# Minibinder variants against the TnpV protein of Coriobacteriia

Target sequence, TnpV: MAVLKQPYTGVRGMRYQFMLDNLPEKVAELKASGETESYLEQIETAYRNRISELTPGCMKSCGATPELRSSDLPSFIKKANSAEAMATEIAIKEIIEAM

Starting binder sequence: SLLEKRLSKSDDPKLDMAFVKLIKALEAAKDPKNGEKVFEIPVDAYKLAGPNGNAKELAREAVDELSKLMSEEDAEDLRRRVEAVIN

Co-folded model of the target and the binder:
Amino acid sequence: MAVLKQPYTGVRGMRYQFMLDNLPEKVAELKASGETESYLEQIETAYRNRISELTPGCMKSCGATPELRSSDLPSFIKKANSAEAMATEIAIKEIIEAM
Amino acid sequence: SLLEKRLSKSDDPKLDMAFVKLIKALEAAKDPKNGEKVFEIPVDAYKLAGPNGNAKELAREAVDELSKLMSEEDAEDLRRRVEAVIN
Repeated sequence: MAVLKQPYTGVRGMRYQFMLDNLPEKVAELKASGETESYLEQIETAYRNRISELTPGCMKSCGATPELRSSDLPSFIKKANSAEAMATEIAIKEIIEAM
Repeated sequence: SLLEKRLSKSDDPKLDMAFVKLIKALEAAKDPKNGEKVFEIPVDAYKLAGPNGNAKELAREAVDELSKLMSEEDAEDLRRRVEAVIN
């Protein structure tokens, strides 16, 4: 199978590539209906919304708390970066890598 | 810095995360390979925090800090581009 050139980057590119690899019939359906761009836009919106929903819980889970922010800002930033990675991993699995 | 003082007053985890992303933009500005990413990160952080009043002020403070790391011409371009998005 030839590797298809795809014009998408970021979250849209990640979803499109996942579908090419795992859901080729869905790619064909979207192309036939002319809905590929609209669908990828919906995926990107859902991804961003999910990150926003997950952020408070991930911040708490990683220890990026207001108390730490006040007492040790560098440590808070490090834990907030961990929280971002956690939220991203969950959103990728739920939204980008959805079968 | 002003960004650090602003973060220490926040009680909103979404604003805190947006601020952390803006700090990352400041670090990215030191590497010229991150040119367009430098502009994208403040805008993406603003969109994450939503339309509350703190998000606009946070984006402007990030522009102020980034402006210190670039020429006056580049700084004015950065401010103009960010203001076009947040207004």

All structures and outcomes here are computed predictions, and none has been checked by experiment.

## Trial 1: Position 17

Mutating the binder from M to H at position 17 gives a variant predicted to bind worse than the starting design. A flexible, nonpolar side chain on helix 2 becomes a more polar ring. Neither design is placed reliably on the target, so contacts cannot explain the difference. The start remains the working design.

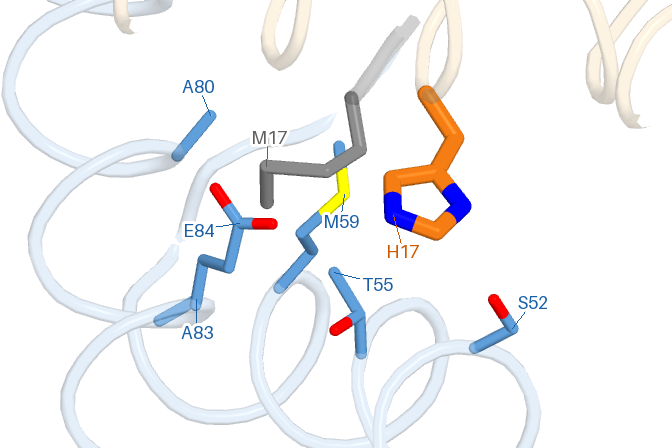
M to H at position 17, with the old side chain in gray, the new one in orange and target residues, including T55, M59 and A80, in blue. Each close-up shows one of several predicted models, with close polar atoms joined by dashes; only those that persist from model to model count as bonds in the text.

## Trial 2: Position 48

With L to K at position 48, the binder is predicted to bind worse. The mutation puts a positive charge in place of a hydrophobic side chain on helix 3. The binding position is still uncertain, leaving the cause open, and the leucine stays.

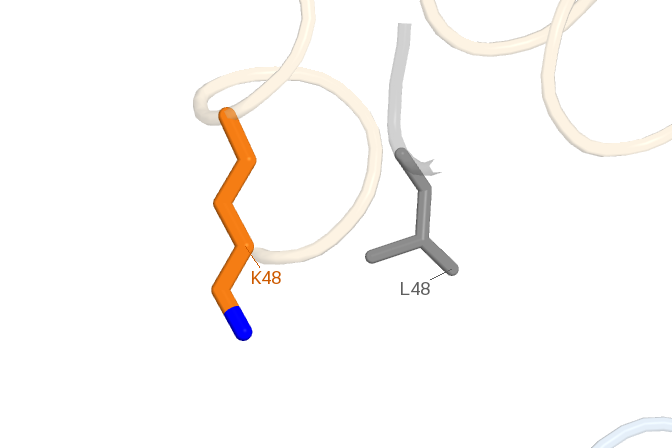
L to K at position 48, with the old binder laid onto the new pose and no target residue near enough to draw.

## Trial 3: Position 47

Changing K to E at position 47 leaves predicted binding about the same. This reverses a charge on helix 3, but the glutamate finds no consistent partner on the target. The mutation is not kept.

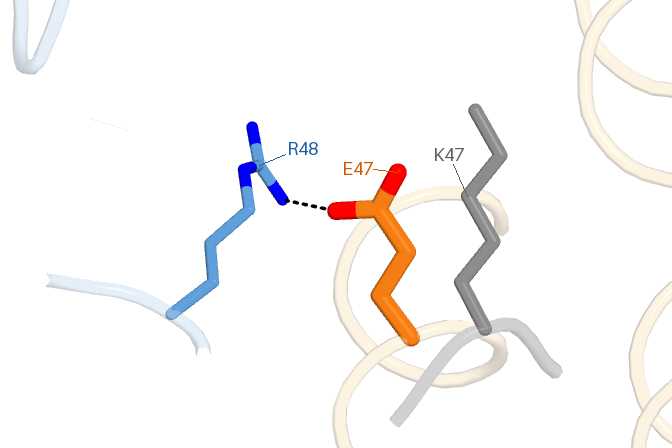
K to E at position 47, shown with target R48.

## Trial 4: Position 47

The variant with K to Y at position 47 is predicted to bind better. Where the start has no dependable placement, the tyrosine now rests against target R48. An aromatic ring offers a broad surface to arginine's long chain and flat charged end, which may help settle helix 3. This variant becomes the working design.

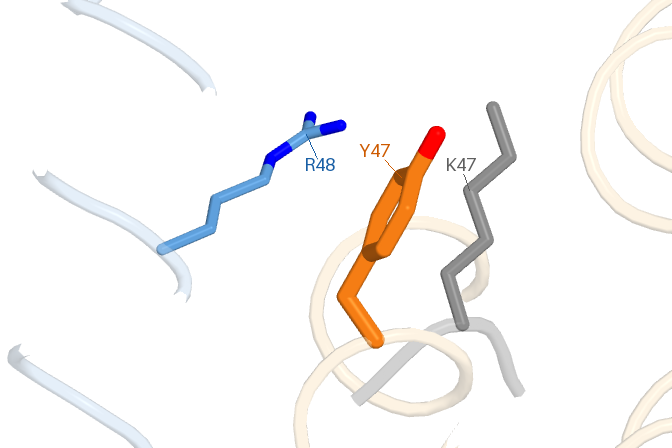
K to Y at position 47, shown with target R48.

## Trial 5: Positions 17 and 47

Combining M to V at position 17 with Y to F at position 47 makes predicted binding far worse. In the working design, binder M17 nestles among target T55, M59, A80, A83 and E84, while binder Y47 meets target R48. The variant has no well-defined position. Valine may be too short to fill methionine's place, but its effect cannot be separated from the loss of the tyrosine hydroxyl. The pair is discarded.

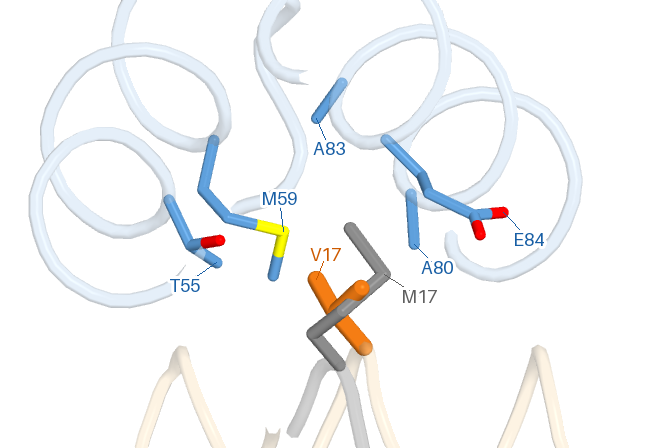
M to V at position 17, with target T55, M59, A80, A83 and E84.

## Trial 6: Positions 7 and 17

A binder carrying L to V at position 7 and M to I at position 17 is predicted to bind far worse. Binder L7, on helix 1, lies against target R69 before the change, and afterward the whole arrangement is uncertain. Both replacements are hydrophobic but branch close to the backbone, suggesting that shape or reach matters at one or both sites. Neither is kept.

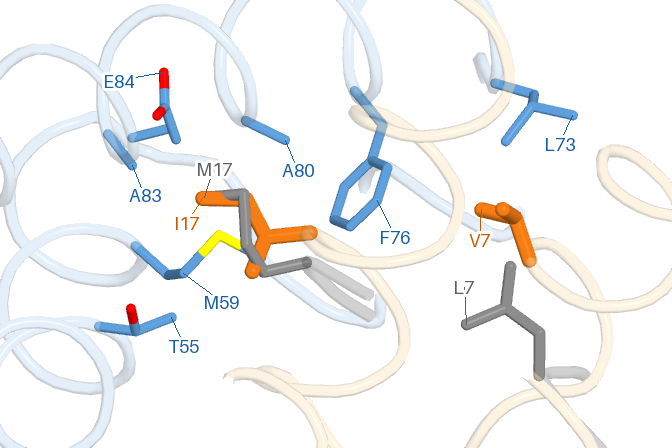
L to V at position 7 and M to I at position 17, with target residues including M59, L73, F76 and A80.

## Trial 7: Positions 7 and 17

Predicted binding is much worse with L to Q at position 7 and M to G at position 17. Glutamine makes the side chain facing target R69 polar. Glycine removes the one reaching target M59 and A80, and may also loosen helix 2. Either could account for the loss of a reliable placement, and the working design is unchanged.

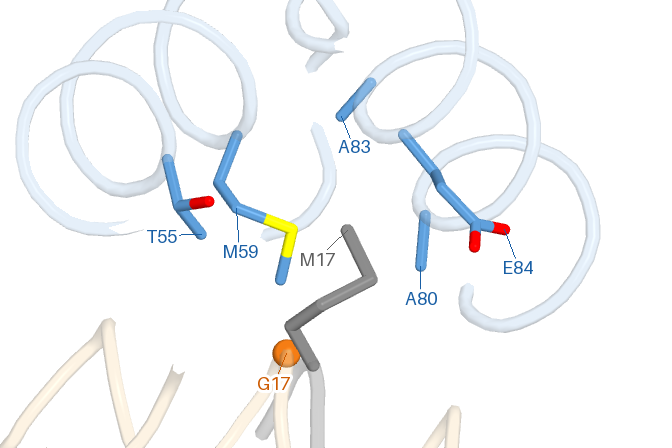
M to G at position 17, laid onto the earlier design's pose, with target T55, M59, A80, A83 and E84.

## Trial 8: Position 32

The mutation P to S at position 32 yields a binder predicted to bind far worse. This loop proline has no persistent contact with the target, so contacts do not explain why the variant's position becomes uncertain. Proline's rigidity might help keep the neighboring helices aligned. It stays in place.

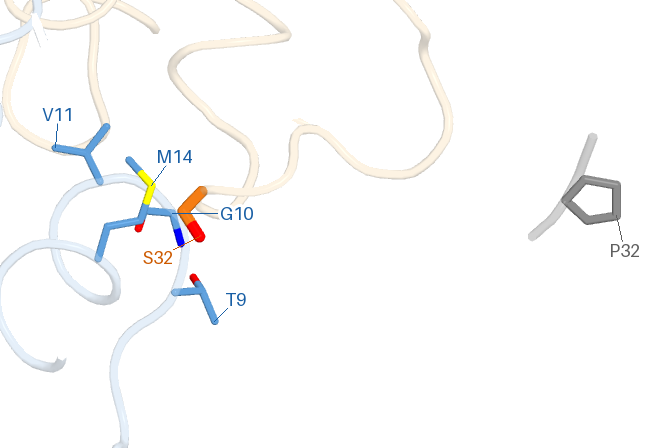
P to S at position 32, laid onto the earlier design's pose, with target T9, G10, V11 and M14.

## Trial 9: Positions 24 and 48

Together, K to N at position 24 and L to M at position 48 leave predicted binding essentially unchanged. On helix 2, the lysine's salt bridge to target E84 gives way to a hydrogen bond from asparagine to target N81. On helix 3, methionine keeps the leucine's contacts with target S52 and T55 but loses target I51. The mutations may each be neutral or may offset one another, and the pair is not adopted.

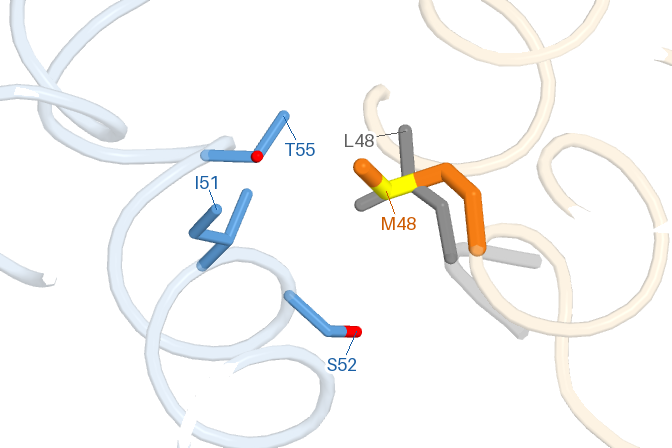
L to M at position 48, with target I51, S52 and T55.

## Trial 10: Position 13

After a change of P to K at position 13, the design is predicted to bind much worse. The proline sits early in helix 2, against target P56, whereas the lysine variant cannot be placed with confidence. A long, charged side chain probably substitutes poorly for that compact ring, and proline may also help define where the helix begins. The mutation is dropped.

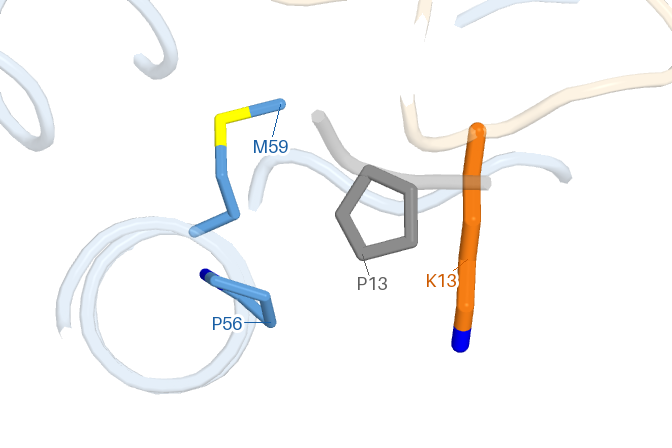
P to K at position 13, with target P56 and M59.

## Trial 11: Position 17

On its own, M to Y at position 17 makes predicted binding far worse. Methionine fits between target T55 and M59 on one side and A80, A83 and E84 on the other, but with tyrosine no clear binding arrangement emerges. The rigid ring may be unable to follow a space that suits a slender, flexible chain. Methionine is retained.

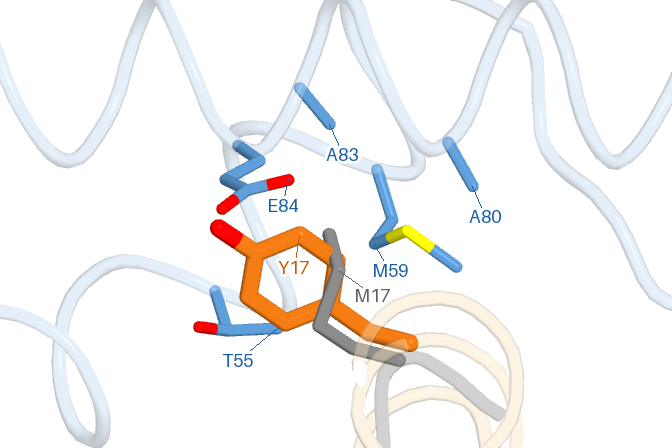
M to Y at position 17, with target T55, M59, A80, A83 and E84.

## Trial 12: Positions 7 and 13

The variant with L to I at position 7 and P to V at position 13 is predicted to bind far worse. The original residues touch target R69 and P56, respectively, and the variant is too uncertainly placed to assign new contacts. Staying nonpolar appears insufficient at one or both positions. Both mutations are set aside.

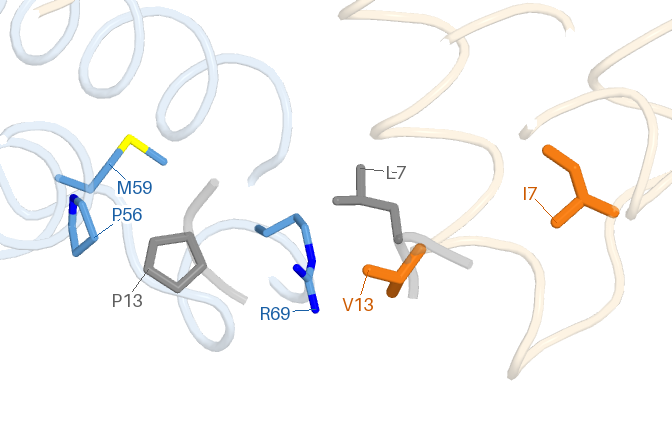
L to I at position 7 and P to V at position 13, laid onto the earlier design's pose, with target P56, M59 and R69.

## Trial 13: Position 43

With V to W at position 43, predicted binding is worse. The valine on helix 3 only grazes target R48, and the much larger tryptophan leaves the binder without a settled position. Crowding is a plausible cause, though no contacts establish it. The working design keeps valine.

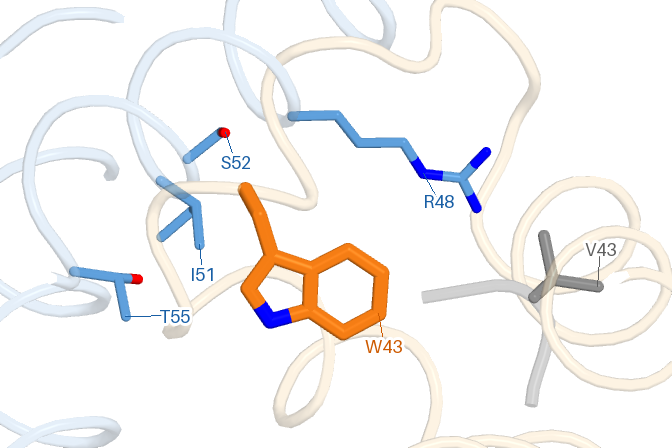
V to W at position 43, laid onto the earlier design's pose, with target R48, I51, S52 and T55.

## Trial 14: Position 51

Mutating P to K at position 51 gives a design predicted to bind far better. The loop proline has no regular partner on the target, while lysine reaches target N49 and forms a hydrogen bond.

Other contacts shift too. Binder V43 now sits against target R48, and binder E40 forms a salt bridge with that arginine. Less favorably, binder E40 approaches the like charge of target E44, and binder K14 loses its hydrogen bond to target S52. The gain may therefore reflect both the new bond and an adjustment of helix 3 once the loop is freed from proline. This variant becomes the working design.

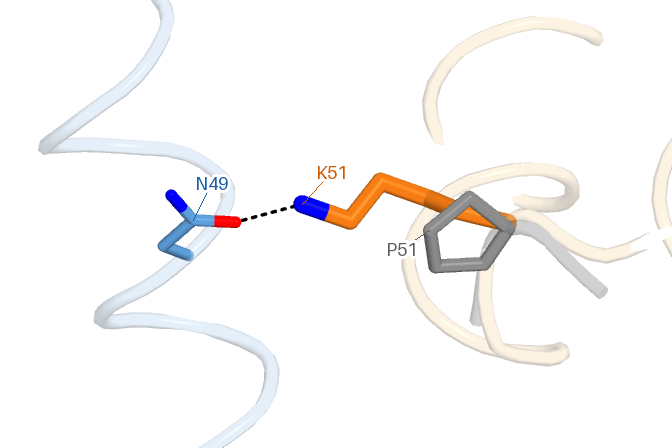
P to K at position 51, shown with target N49.

## Trial 15: Positions 24 and 47

With K to N at position 24 and Y to F at position 47, the binder is predicted to bind better. Asparagine preserves the hydrogen bond that lysine makes to target N81 in the working design, but gives up the packing there and the salt bridge to target E84. Phenylalanine covers target T45, R48 and N49 as tyrosine does, so the hydroxyl seems dispensable. Binder E40 also loses its salt bridge to target R48.

These contacts do not explain the gain, and neither mutation is tested alone. Both enter the working design.

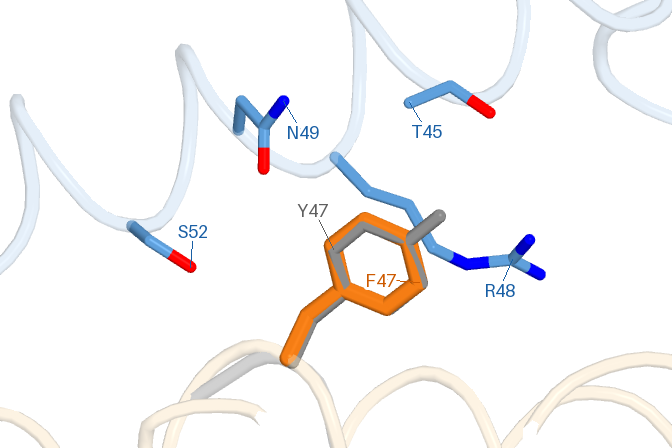
Y to F at position 47, with target T45, R48, N49 and S52.

## Trial 16: Position 17

Changing M to F at position 17 makes predicted binding much worse. The methionine still occupies the site around target M59 and A80, and replacing it leaves the complex poorly defined. Phenylalanine lacks the hydroxyl of the tyrosine in trial 11 yet also fares badly, which points toward ring shape or bulk as the difficulty. The mutation is not kept.

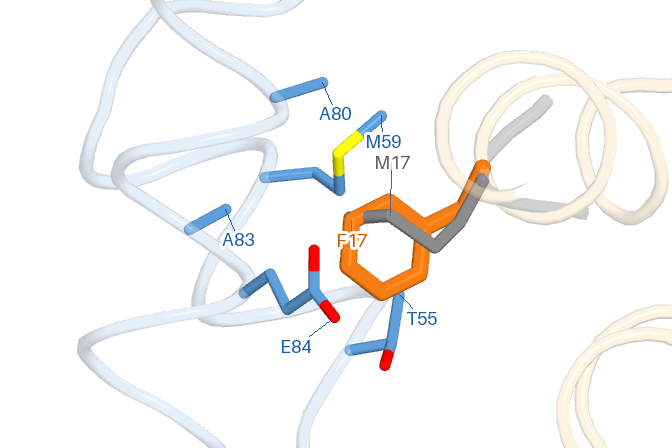
M to F at position 17, with target T55, M59, A80, A83 and E84.

## Trial 17: Position 47

A binder with F to E at position 47 is predicted to bind far worse. The ring's contacts with target T45, R48 and N49 disappear, and glutamate makes no lasting replacement despite the arginine's opposite charge. Binder V43 also parts from target R48, and binder K51 loses its bond to target N49. Binder K14 exchanges packing against target T55 for a hydrogen bond to target S52. The ring appears to support the contacts around it, and it stays.

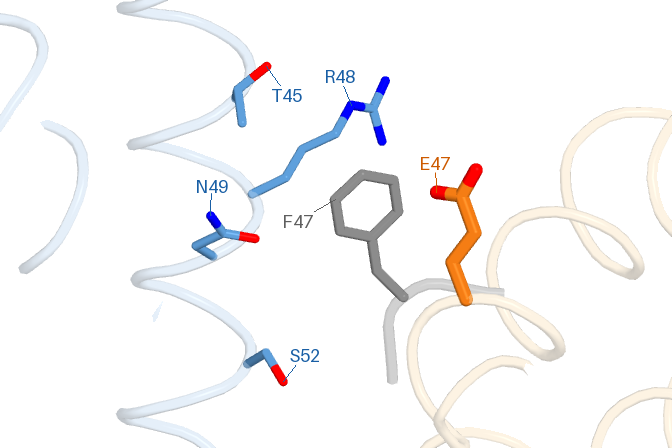
F to E at position 47, with target T45, R48, N49 and S52.

## Trial 18: Position 14

The mutation K to R at position 14 leads to much worse predicted binding. Lysine on helix 2 lies along target S52, T55 and P56, while arginine keeps only S52 and P56. Since the charge is unchanged, arginine's broader tip may fit less well, although this modest contact change does not fully explain so large a drop. Lysine is retained.

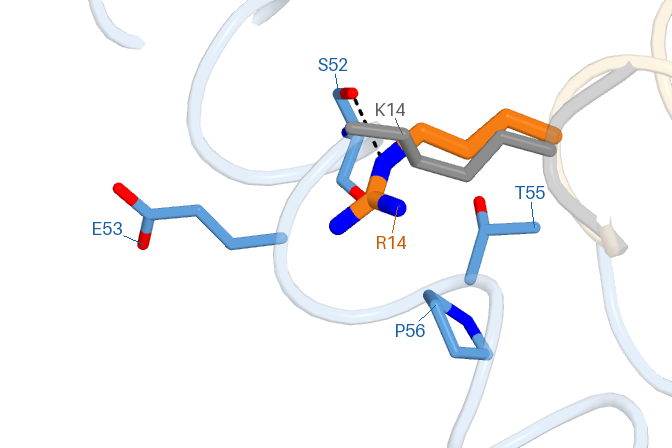
K to R at position 14, with target S52, E53, T55 and P56.

## Trial 19: Position 20

With V to Y at position 20, the design is predicted to bind far worse. Tyrosine on helix 2 keeps valine's contacts with target I77 and A80, extends to target N81 and E84, and hydrogen bonds to N81. On helix 1, however, binder E4 loses target L73, and binder L7 loses target L73 and F76. The larger side chain may gain its local contacts by levering that helix away. Valine stays.

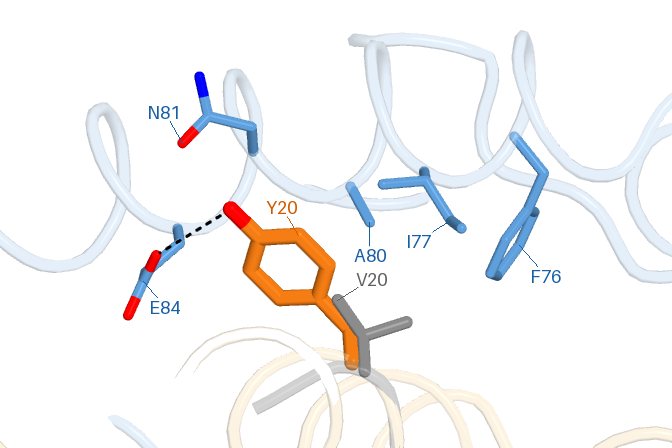
V to Y at position 20, with target F76, I77, A80, N81 and E84.

## The final design

The best design overall is that of trial 15, which is predicted to bind far better than the start and has a confidently modelled interface. It differs from the start by K to N at position 24, K to F at position 47 and P to K at position 51.

Final binder sequence: SLLEKRLSKSDDPKLDMAFVKLINALEAAKDPKNGEKVFEIPVDAYFLAGKNGNAKELAREAVDELSKLMSEEDAEDLRRRVEAVIN

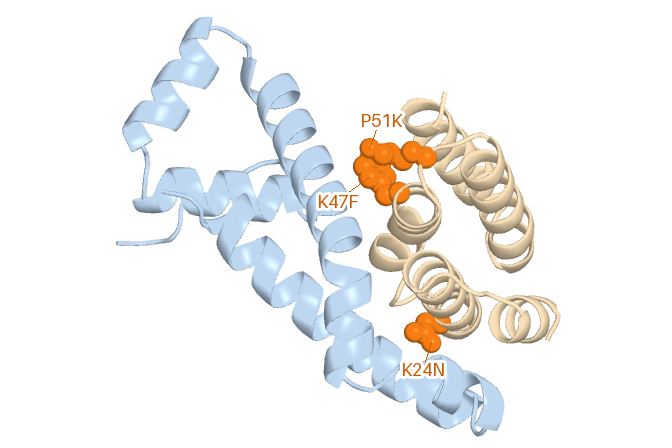
The whole final complex, with the target in pale blue, the binder in pale orange and side chains that differ from the start as orange spheres.

## What this target wants from a binder

On binder helix 2, the predictions favor methionine at position 17, fitted among target T55, M59, A80, A83 and E84. Every ring tried there fares worse, as do variants with valine, isoleucine or glycine, though those also carry another mutation. Around it, they favor proline at 13 against target P56, lysine at 14 along target S52, T55 and P56, and a compact valine at 20 against target I77 and A80. Binder K21 and N24 supply polar contacts to target E84 and N81, respectively.

On helix 3 and the following loop, the predictions favor an aromatic ring at 47 over target T45, R48 and N49, and lysine at 51 within hydrogen-bonding reach of target N49. Binder V43 adds packing against target R48, binder D44 forms a salt bridge to it, and binder L48 covers target S52 and T55.

Elsewhere, binder L7 lies against target R69, L73, F76 and I77, while binder D16 and a backbone hydrogen bond at binder S10 engage target R69. No trial isolates the contribution of these residues.

The predictions argue against bulky rings at binder positions 17, 20 and 43, lysine at 13 or 48, arginine at 14, glutamate in place of the ring at 47, and serine in place of the loop proline at 32. They favor side chains that fit their own site while leaving the rest of the interface seated.